# Mutating an antibody Fv against a PRD domain-containing protein

A helical leucine stands out in the site on the target, a PRD domain-containing protein: both the heavy chain (HC) and the light chain (LC) of the starting antibody Fv close around it.

Target sequence: MELAMEAQEIIRQSAEPEKLQSIIKQTSARLAEAQIEPTELQWTILINHLNEMLNRSREGTTLAGVDRTLFTELTPETLKIAEETTEAIGQLSEDEWYVLAVHFEVAKQNN

Starting Fv: VH: QITLKESGPTLVKPTQTLTLTCTFSGFSSSTGLGISSWIRQPPGKALEWLALILWGGSTYNNPSLKSRLTVTKDTSKNQVVLTMTNMDPVDTATYYCARLQKKPSGDYWGQGTLVTVSS VL: DIQMTQSPSSLSTSVGDRVTITCRASQGLFWLLAWYQQKPGKAPKLLIYEASLLASGVASRFSGSGSGTDFTFTISSLQPEDVATYFCQQFNLDLLTFGQGTKLEIK

Backbone model:
């Protein structure tokens, strides 16, 4: 997996760069198994989101205003990957599954 | 600190090609901050995204403008360049360059440059 | 194409009032939804990112919520300096899309 320099900068600037790299590696493996291939730009945006999830986990904060019932186009496959990734980060609410899964679902629609 | 500045012509005739340069300062050319993007705004109207470029050279253009847009970078000068062909009076707008970060520190935007397309 | 439709297109209300602006995406996924404030003659300023998170230095009277295709931006108590145009913005399918804007004025 080849990451844009912007994504590498996000990793370098992270409060937990080693943990972020580990989460990226695990997420990449789960996405590859599902034949989901994010673009370079999608990966950069996803990595920023993963880093913000790590920040929330560390700080004990939560996403506000998430209504899970509005996520009508998520498939069980992407939601499962999001659940596993969120659990790997730890100390996050289930709302994180839905927001993260959007990143995977959009990448799943790549031609 | 970190600043962005648009430079280029302020008056362009219809059918001409517009070239705008965004110059960044306050960070190294190898690392860039955020995703470099061009956005325009016709007077009194909505923002319209034009294009973006990743530091490695990959570009993404607004499909409604098709092949009129080219974005390039010059890492030695800390510059990103927008080229837009076949200008028309409807392209009159303030053109912004930005580094979009979408995180607590926010974005960096230039102050914009008004480009008027008129005969 | 992904369309972002904001409601209302303009709003005139009083200092101290609660302001609500909505943004609806034409396709069912939201990506990095942001809210921007733009005052006349100035570049847009990021207020809210990831639908609900405040950017640094942004007053707590601003908030965002929503998910899926329906997103809400709120000013809990309108101040005179909040007169501006407000835009939602999302990223999907490698495209950035802005809403058409909501012009906020004080009566």
């Amino acid at each position: 997996m080849e990451l844009a320099m912007e994504a590498q900068e996000i990793i370098r600037q992270s409060a937990e760069p080693e943990k972020l790299q580990s989460i990226i590696k695990q997420t990449s493996a789960r996405l590859a198994e599902a034949q989901i291939e994010p673009t370079e730009l999608q990966w950069t945006i996803l990595i920023n989101h993963l880093n913000e999830m790590l920040n929330r986990s560390r700080e004990g904060t939560t996403l506000a205003g998430v209504d899970r019932t509005l996520f009508t186009e998520l498939t069980p496959e992407t939601l499962k990957i999001a659940e596993e990734t969120t659990e790997a980060i730890g100390q996050l609410s289930e709302d994180e599954w839905y927001v993260l899964a959007v990143h995977f679902e959009v990448a799943k629609q790549n031609n | 600190q970190i600043t962005l500045k648009e430079s280029g012509p302020t008056l362009v005739k219809p059918t001409q090609t517009l070239t705008l340069t965004c110059t960044f300062s306050g960070f190294s050319s190898s690392t860039g901050l955020g995703i470099s993007s061009w956005i325009r705004q016709p007077p009194g109207k909505a923002l319209e995204w034009l294009a973006l470029i990743l530091w490695g050279g990959s570009t993404y253009n607004n499909p409604s403008l098709k092949s009129r847009l080219t974005v390039t970078k010059d890492t030695s000068k800390n510059q990103v360049v927008l080229t837009m062909t076949n200008m028309d009076p409807v392209d009159t707008a303030t053109y912004y360059c930005a580094r979009l970060q979408k995180k607590p520190s926010g974005d960096y935007w230039g102050q914009g440059t008004l480009v008027t397309v008129s005969s | 194409d992904i369309q972002m439709t904001q409601s209302p297109s303009s709003l005139s209300t009083s200092v101290g009032d609660r302001v609500t602006i909505t943004c609806r995406a034409s396709q069912g996924l939201f990506w990095l939804l942001a809210w921007y404030q733009q005052k006349p003659g100035k570049a847009p300023k990021l207020l809210i990112y990831e639908a609900s998170l405040l950017a640094s230095g942004v007053a707590s009277r601003f908030s965002g919520s929503g998910s899926g295709t329906d997103f809400t931006f709120t000013i809990s108590s309108l101040q005179p300096e909040d007169v501006a145009t407000y835009f939602c913005q999302q990223f999907n399918l490698d495209l950035l899309t802005f809403g058409q804007g909501t012009k906020l004025e004080i009566k």

All structures here are computed, and each outcome is a calculated assessment of the interface, not a measurement. Numbering is sequential along each chain. Binder residues carry HC or LC, and unprefixed residues belong to the target.

Initially, HC L54, HC Y60, LC F91 and LC D94 surround that leucine, L41, while the first LC loop covers I45, V102 and V106. Each step mutates the current lead, the best design so far.

## Step 1: L to F at HC position 54

The predicted effect of HC F54 is negative. HC L54, in CDR-H2, rests against E6, E40 and L41, whereas the variant cannot be placed reliably on the target. The larger ring may fit poorly in this background, and the starting design stays.

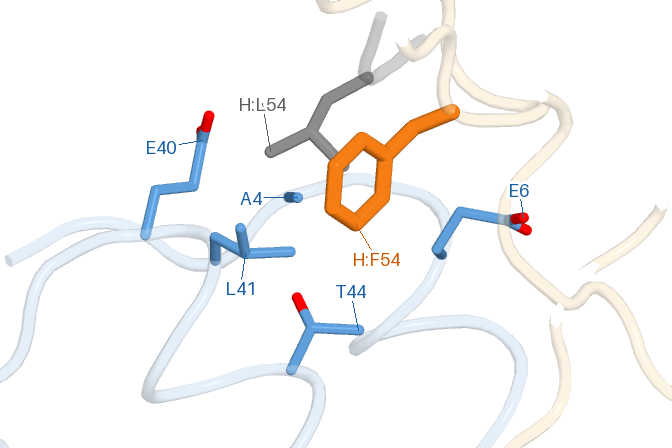
L to F at HC position 54, with the old side chain gray, the new one orange and target residues including E6, E40 and L41 blue. These views use one predicted model apiece and draw its polar contacts as dashes; the text goes by what most predictions agree on, which may be fewer bonds.

## Step 2: G to Y at HC position 34, L to M at HC 54, E to R at LC 50

This triple mutation comes out behind in the prediction. HC G34 only grazes E6, LC E50 lies at the edge of H49, and HC L54 has the packing just described. No dependable pose emerges, so the added bulk, the flexible methionine and the charge reversal cannot be judged separately.

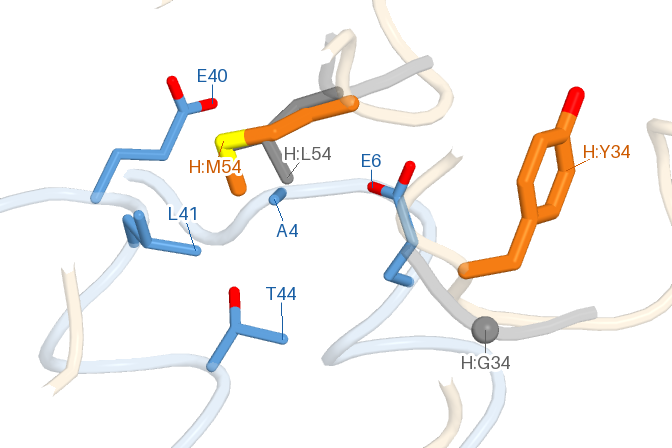
L to M at HC position 54 and G to Y at HC 34, overlaid on the earlier pose near target E6, E40 and L41.

## Step 3: W to R at HC position 55, L to R at LC 93

With two new arginines, the modelled interface improves, and both are carried forward. HC W55 lies against M5 and has a backbone hydrogen bond with E6; HC R55 instead lies along E9 and hydrogen-bonds to Q13. In CDR-L3, LC L93 hardly reaches Q109, but LC R93 bonds to its backbone and to N110.

HC L33 also gains a backbone bond with N48, and HC I35 meets I45. Long hydrogen-bond donors plausibly suit these polar edges, though neither mutation is tested alone.

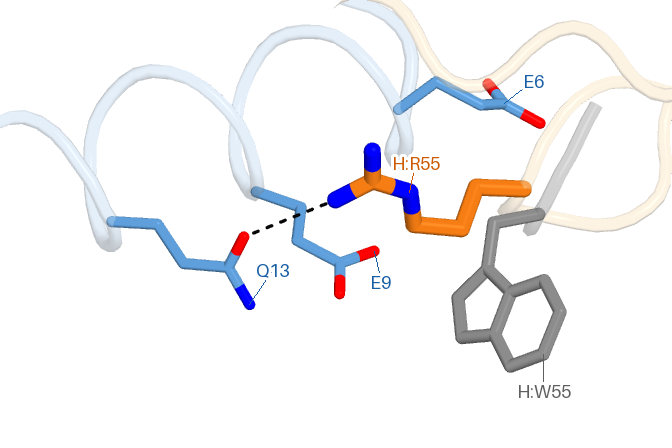
W to R at HC position 55 near target E6, E9 and Q13, with the old binder overlaid on the new pose.

## Step 4: K to G at HC position 102

The calculation favors this CDR-H3 glycine, which joins the current lead. HC K102 has no stable contact at this stage, while HC G102 forms a backbone hydrogen bond with N48.

The pose shifts: HC L52 meets L41, HC P104 meets I45, HC I35 moves from I45 to E6, and HC L33 leaves N48. Removing the side chain probably lets the loop settle against the helix.

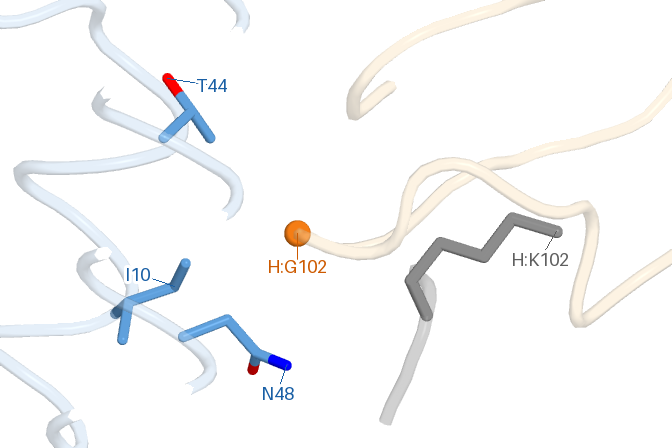
K to G at HC position 102 near target I10, T44 and N48, with the old binder overlaid on the new pose.

## Step 5: G to A at HC position 32, W to F at LC 31

Together these mutations are predicted to be helpful, and they are kept. HC position 32 has no lasting contact in either form. LC W31 spans E73, L74, V102, E105 and V106, whereas LC F31 only brushes the valines.

Neighboring LC F30 takes up E73 and L74, and LC L29 reaches Q109, although LC L32 loses V106. The smaller ring may let CDR-L1 repack, but the alanine could also contribute.

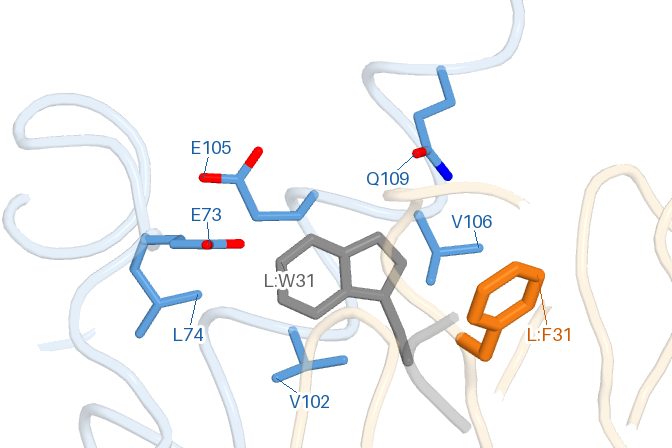
W to F at LC position 31, beside target E73, L74, V102 and V106.

## Step 6: G to S at HC position 56, F to N at LC 91

The modelled interface deteriorates sharply with this pair. HC G56 makes no regular contact, but LC F91 covers L41, Q42 and I45. The variant has no reliable pose; replacing a ring with a small amide on this largely hydrophobic patch is a likely cause.

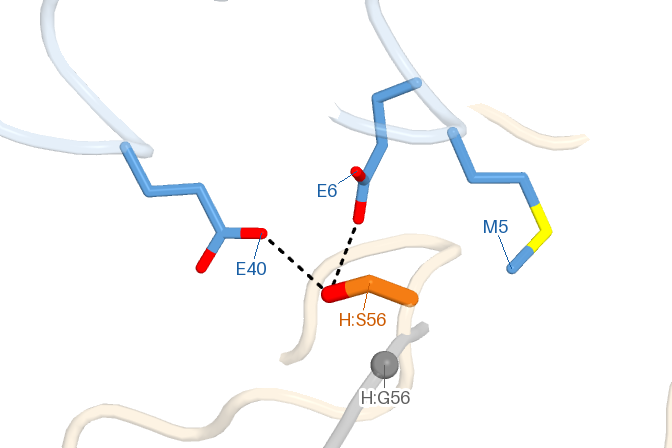
G to S at HC position 56, with target M5, E6 and E40.

## Step 7: G to W at HC position 102, N to V at LC 92

These mutations are strongly disfavored by the calculation. HC G102 provides the backbone bond with N48, and LC N92 skims V106 and Q109. The variant's placement is uncertain. Tryptophan may crowd the close approach that glycine permits, though the valine's share is unknown.

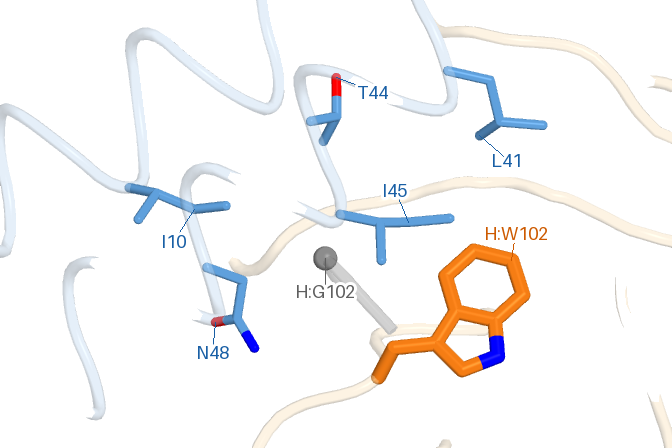
G to W at HC position 102, overlaid on the earlier pose near target T44, I45 and N48.

## Step 8: L to N at LC position 53

This single CDR-L2 mutation comes out far behind in the prediction. LC L53 sits against L63, while LC N53 merely grazes A64. LC L29 and LC F30 lose contacts with Q109, and LC Y49 loses its hydrogen bond to E52.

A new salt bridge between HC K103 and E52 does not compensate. The leucine pairing appears to help hold the LC in position.

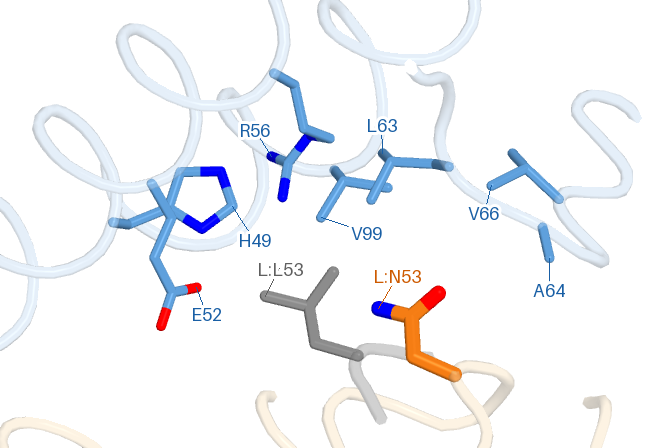
L to N at LC position 53, among target E52, L63 and A64.

## Step 9: S to L at HC position 29, L to I at LC 29

The predicted effect of the two mutations is strongly negative. HC S29 has no persistent contact, LC L29 leans on Q109, and the variant cannot be positioned with confidence. Isoleucine branches closer to the backbone and might disturb CDR-L1, but the contacts do not establish a cause.

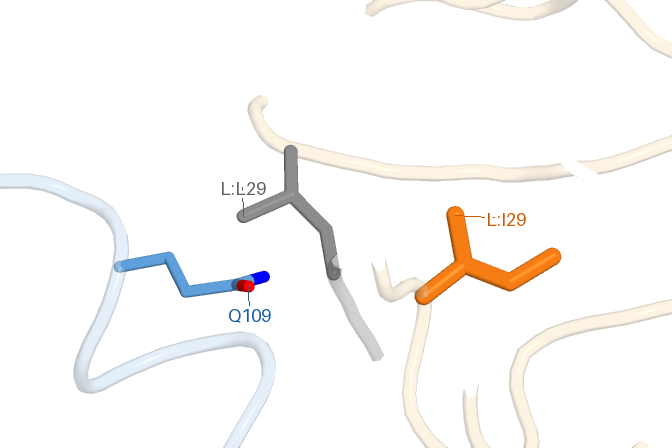
L to I at LC position 29, overlaid on the earlier pose beside target Q109.

## Step 10: P to F at HC position 104, Y to R at LC 49

This combination is predicted to be very harmful. HC F104 adds L41 to the proline's contact with I45, HC L54 reaches L41, and HC K103 meets H49 and forms a salt bridge with E52.

However, framework LC Y49 both rests on and hydrogen-bonds to E52, and LC R49 holds no contact despite its complementary charge. CDR-L1 also loses contacts with L74 and Q109. The LC losses seem to outweigh the HC gains, and the step 5 design remains the current lead.

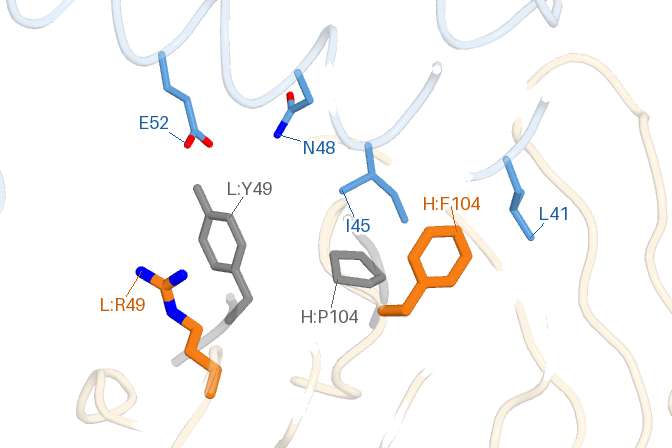
P to F at HC position 104 and Y to R at LC 49, with target L41, I45, N48 and E52.

## Step 11: L to F at HC position 54, Q to N at HC 101, L to F at LC 96

The triple mutant comes out ahead in the prediction and becomes the current lead. HC L54 by now rests only on E40, while HC F54 reaches A4, E6, E40 and L41. LC F96 gains a contact with L41 that LC L96 lacks, and HC position 101 stays marginal to N48.

Fuller burial of L41 may explain the gain. HC F54 alone is disfavored in step 1, so its effect probably depends on its surroundings, or its partners supply the benefit.

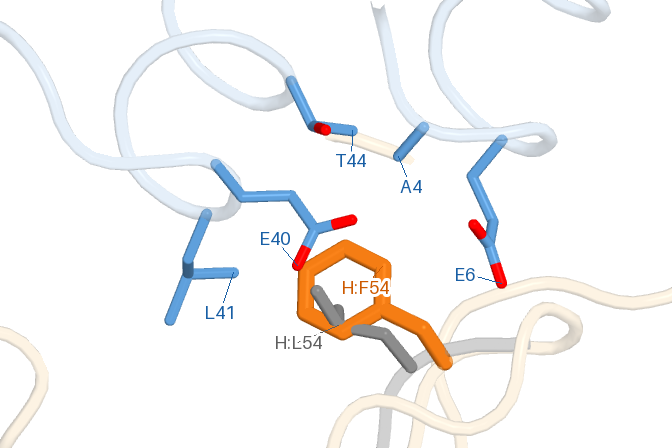
L to F at HC position 54, beside target A4, E6, E40 and L41.

## Step 12: L to S at LC position 32, L to K at LC 53

The calculation heavily disfavors this pair. LC L32 lies against H103 and LC L53 against L63, and with both made polar, no credible pose is found. Lost hydrophobic packing would agree with step 8, although neither mutation is isolated here.

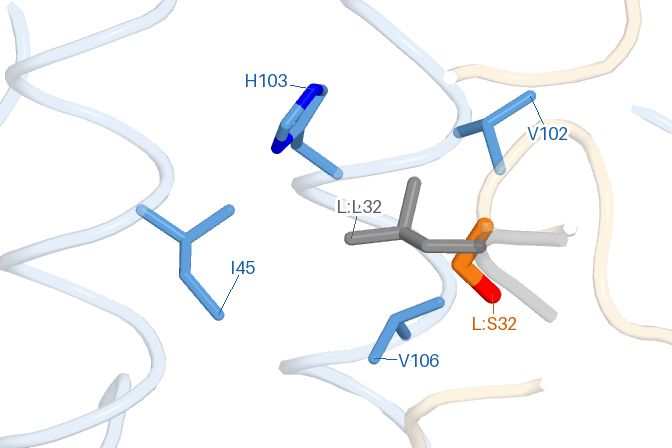
L to S at LC position 32, overlaid on the earlier pose near target I45, V102, H103 and V106.

## Step 13: R to L at HC position 55, F to Y at LC 91

With these mutations the modelled interface deteriorates greatly. In the current lead, HC R55 lies on M5 and has a backbone bond with E6, while LC F91 covers L41, Q42 and I45. The variant's pose is unresolved. As in step 6, that patch may resist a polar group, here a hydroxyl, but losing the arginine could matter too.

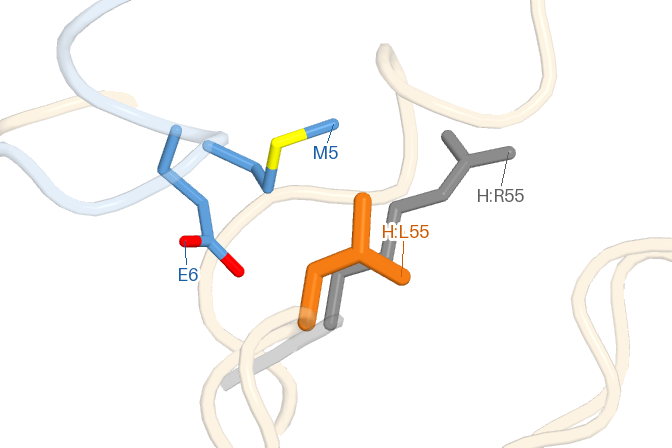
R to L at HC position 55, next to target M5 and E6.

## Step 14: F to K at LC position 30, D to T at LC 94

This double mutant falls far behind in the prediction. LC F30 covers E73, L74, V102 and E105 and has a backbone bond with Q109; LC K30 rests only on V106, pairing with neither glutamate.

LC D94 hydrogen-bonds to T39 and lies against T39 and L41, whereas LC T94 scarcely reaches L41. Both positions lose contacts, so both may contribute.

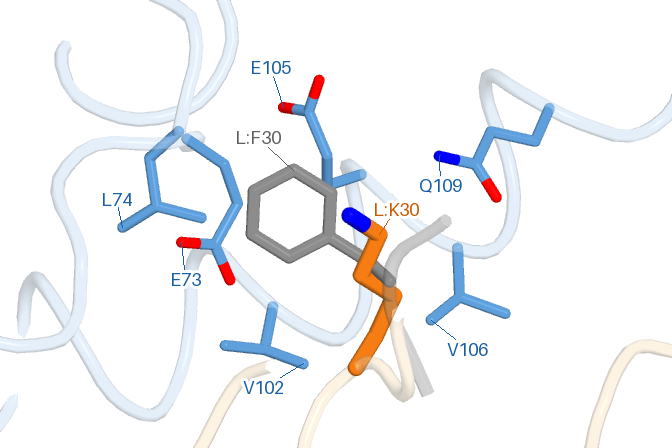
F to K at LC position 30, among target E73, L74, V102, E105 and V106.

## Step 15: S to D at HC position 105, L to I at LC 29

A large negative effect is predicted for this pair. HC S105 has no stable contact, LC L29 meets Q109, and the variant lacks a trustworthy pose. LC I29 is shared with step 9, which casts suspicion on it, but it never appears alone.

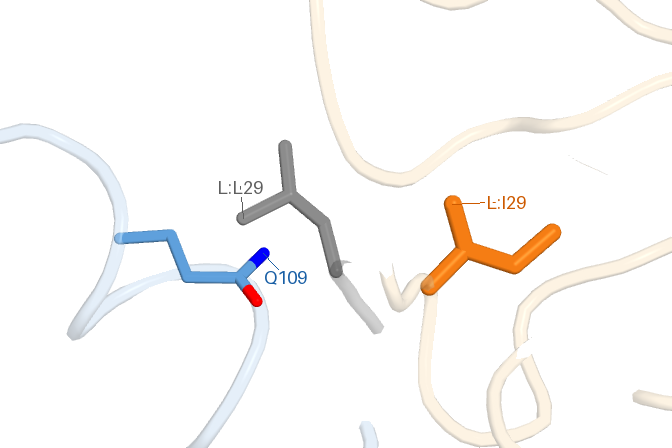
L to I at LC position 29, superimposed on the earlier pose with target Q109.

## Step 16: S to D at HC position 36, F to L at HC 54

The modelled interface improves with these mutations, and both are kept. HC position 36 has no consistent contact before or after. The restored HC L54 retains E6 and E40 but gives up A4 and L41, and LC F96 also leaves L41. The contacts do not explain this gain.

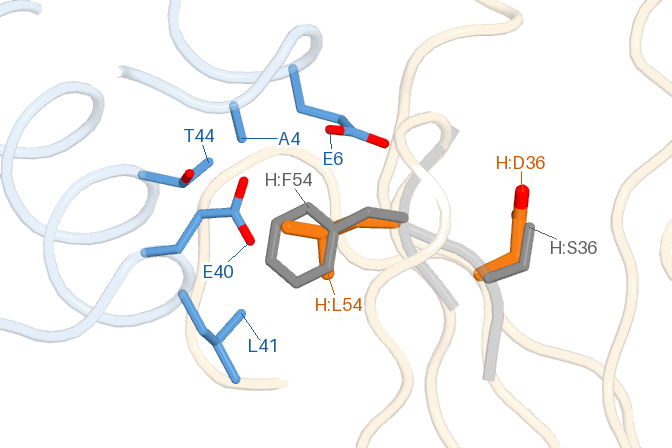
F to L at HC position 54 and S to D at HC 36, with target A4, E6, E40 and L41.

## Step 17: G to R at HC position 34, L to Q at LC 32

These mutations are predicted to be highly harmful and are not kept. HC R34 forms a backbone bond with E6, which the glycine only grazes, but LC Q32 trades the leucine's packing on H103 for faint contact with V102 and V106.

The pose shifts, moving HC L33 from E9 to E6, I45 and N48, while HC I35 and HC L54 leave E6. As in step 12, a polar residue at LC position 32 may be costly.

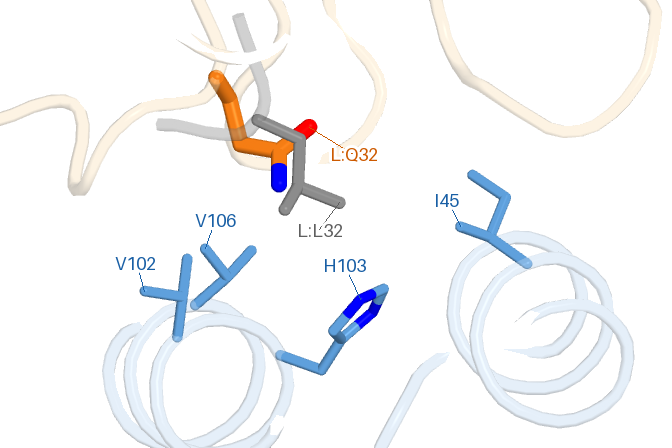
L to Q at LC position 32, near target I45, V102, H103 and V106.

## The resulting design

The step 16 design is the best overall and comes out far ahead of the start, with a confidently predicted interface.

Final Fv: VH: QITLKESGPTLVKPTQTLTLTCTFSGFSSSTALGIDSWIRQPPGKALEWLALILRGGSTYNNPSLKSRLTVTKDTSKNQVVLTMTNMDPVDTATYYCARLNGKPSGDYWGQGTLVTVSS VL: DIQMTQSPSSLSTSVGDRVTITCRASQGLFFLLAWYQQKPGKAPKLLIYEASLLASGVASRFSGSGSGTDFTFTISSLQPEDVATYFCQQFNRDLFTFGQGTKLEIK

Its HC carries G to A at position 32, S to D at 36, W to R at 55, Q to N at 101 and K to G at 102. Its LC carries W to F at position 31, L to R at 93 and L to F at 96.

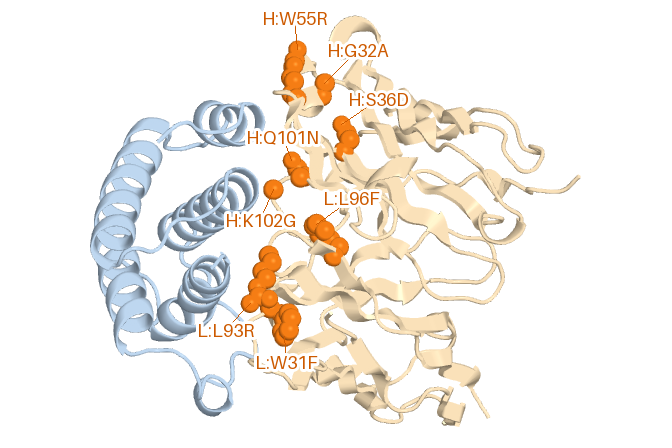
The final complex, with the target pale blue, the binder pale orange and side chains that differ from the start as orange spheres.

## What the target wants from a binder

The predictions favor hydrophobic cover for L41 and I45, supplied by HC Y60, HC P104 and LC F91, with glycine nearby at HC position 102. They also favor nonpolar LC side chains across the rest of the site: LC F30 on E73, L74 and E105, LC L29 on Q109, LC L32 on H103 and LC L53 on L63. Phenylalanine at LC position 31 and arginines at HC 55 and LC 93 are favored in combinations, while HC 54 accepts leucine or phenylalanine depending on context.

The preferred model adds specific hydrogen bonds, from hydroxyls at HC S58 and LC Y49 to E40 and E52, from LC D94 to T39, and from LC E50 to H49 and H103.

The calculations argue against asparagine at LC position 53 and, less directly because the mutations come in pairs, against polar replacements at LC 30, 32 and 91, isoleucine at LC 29 and tryptophan at HC 102. Neither a positive charge near a glutamate nor extra contact is enough by itself to improve predicted binding.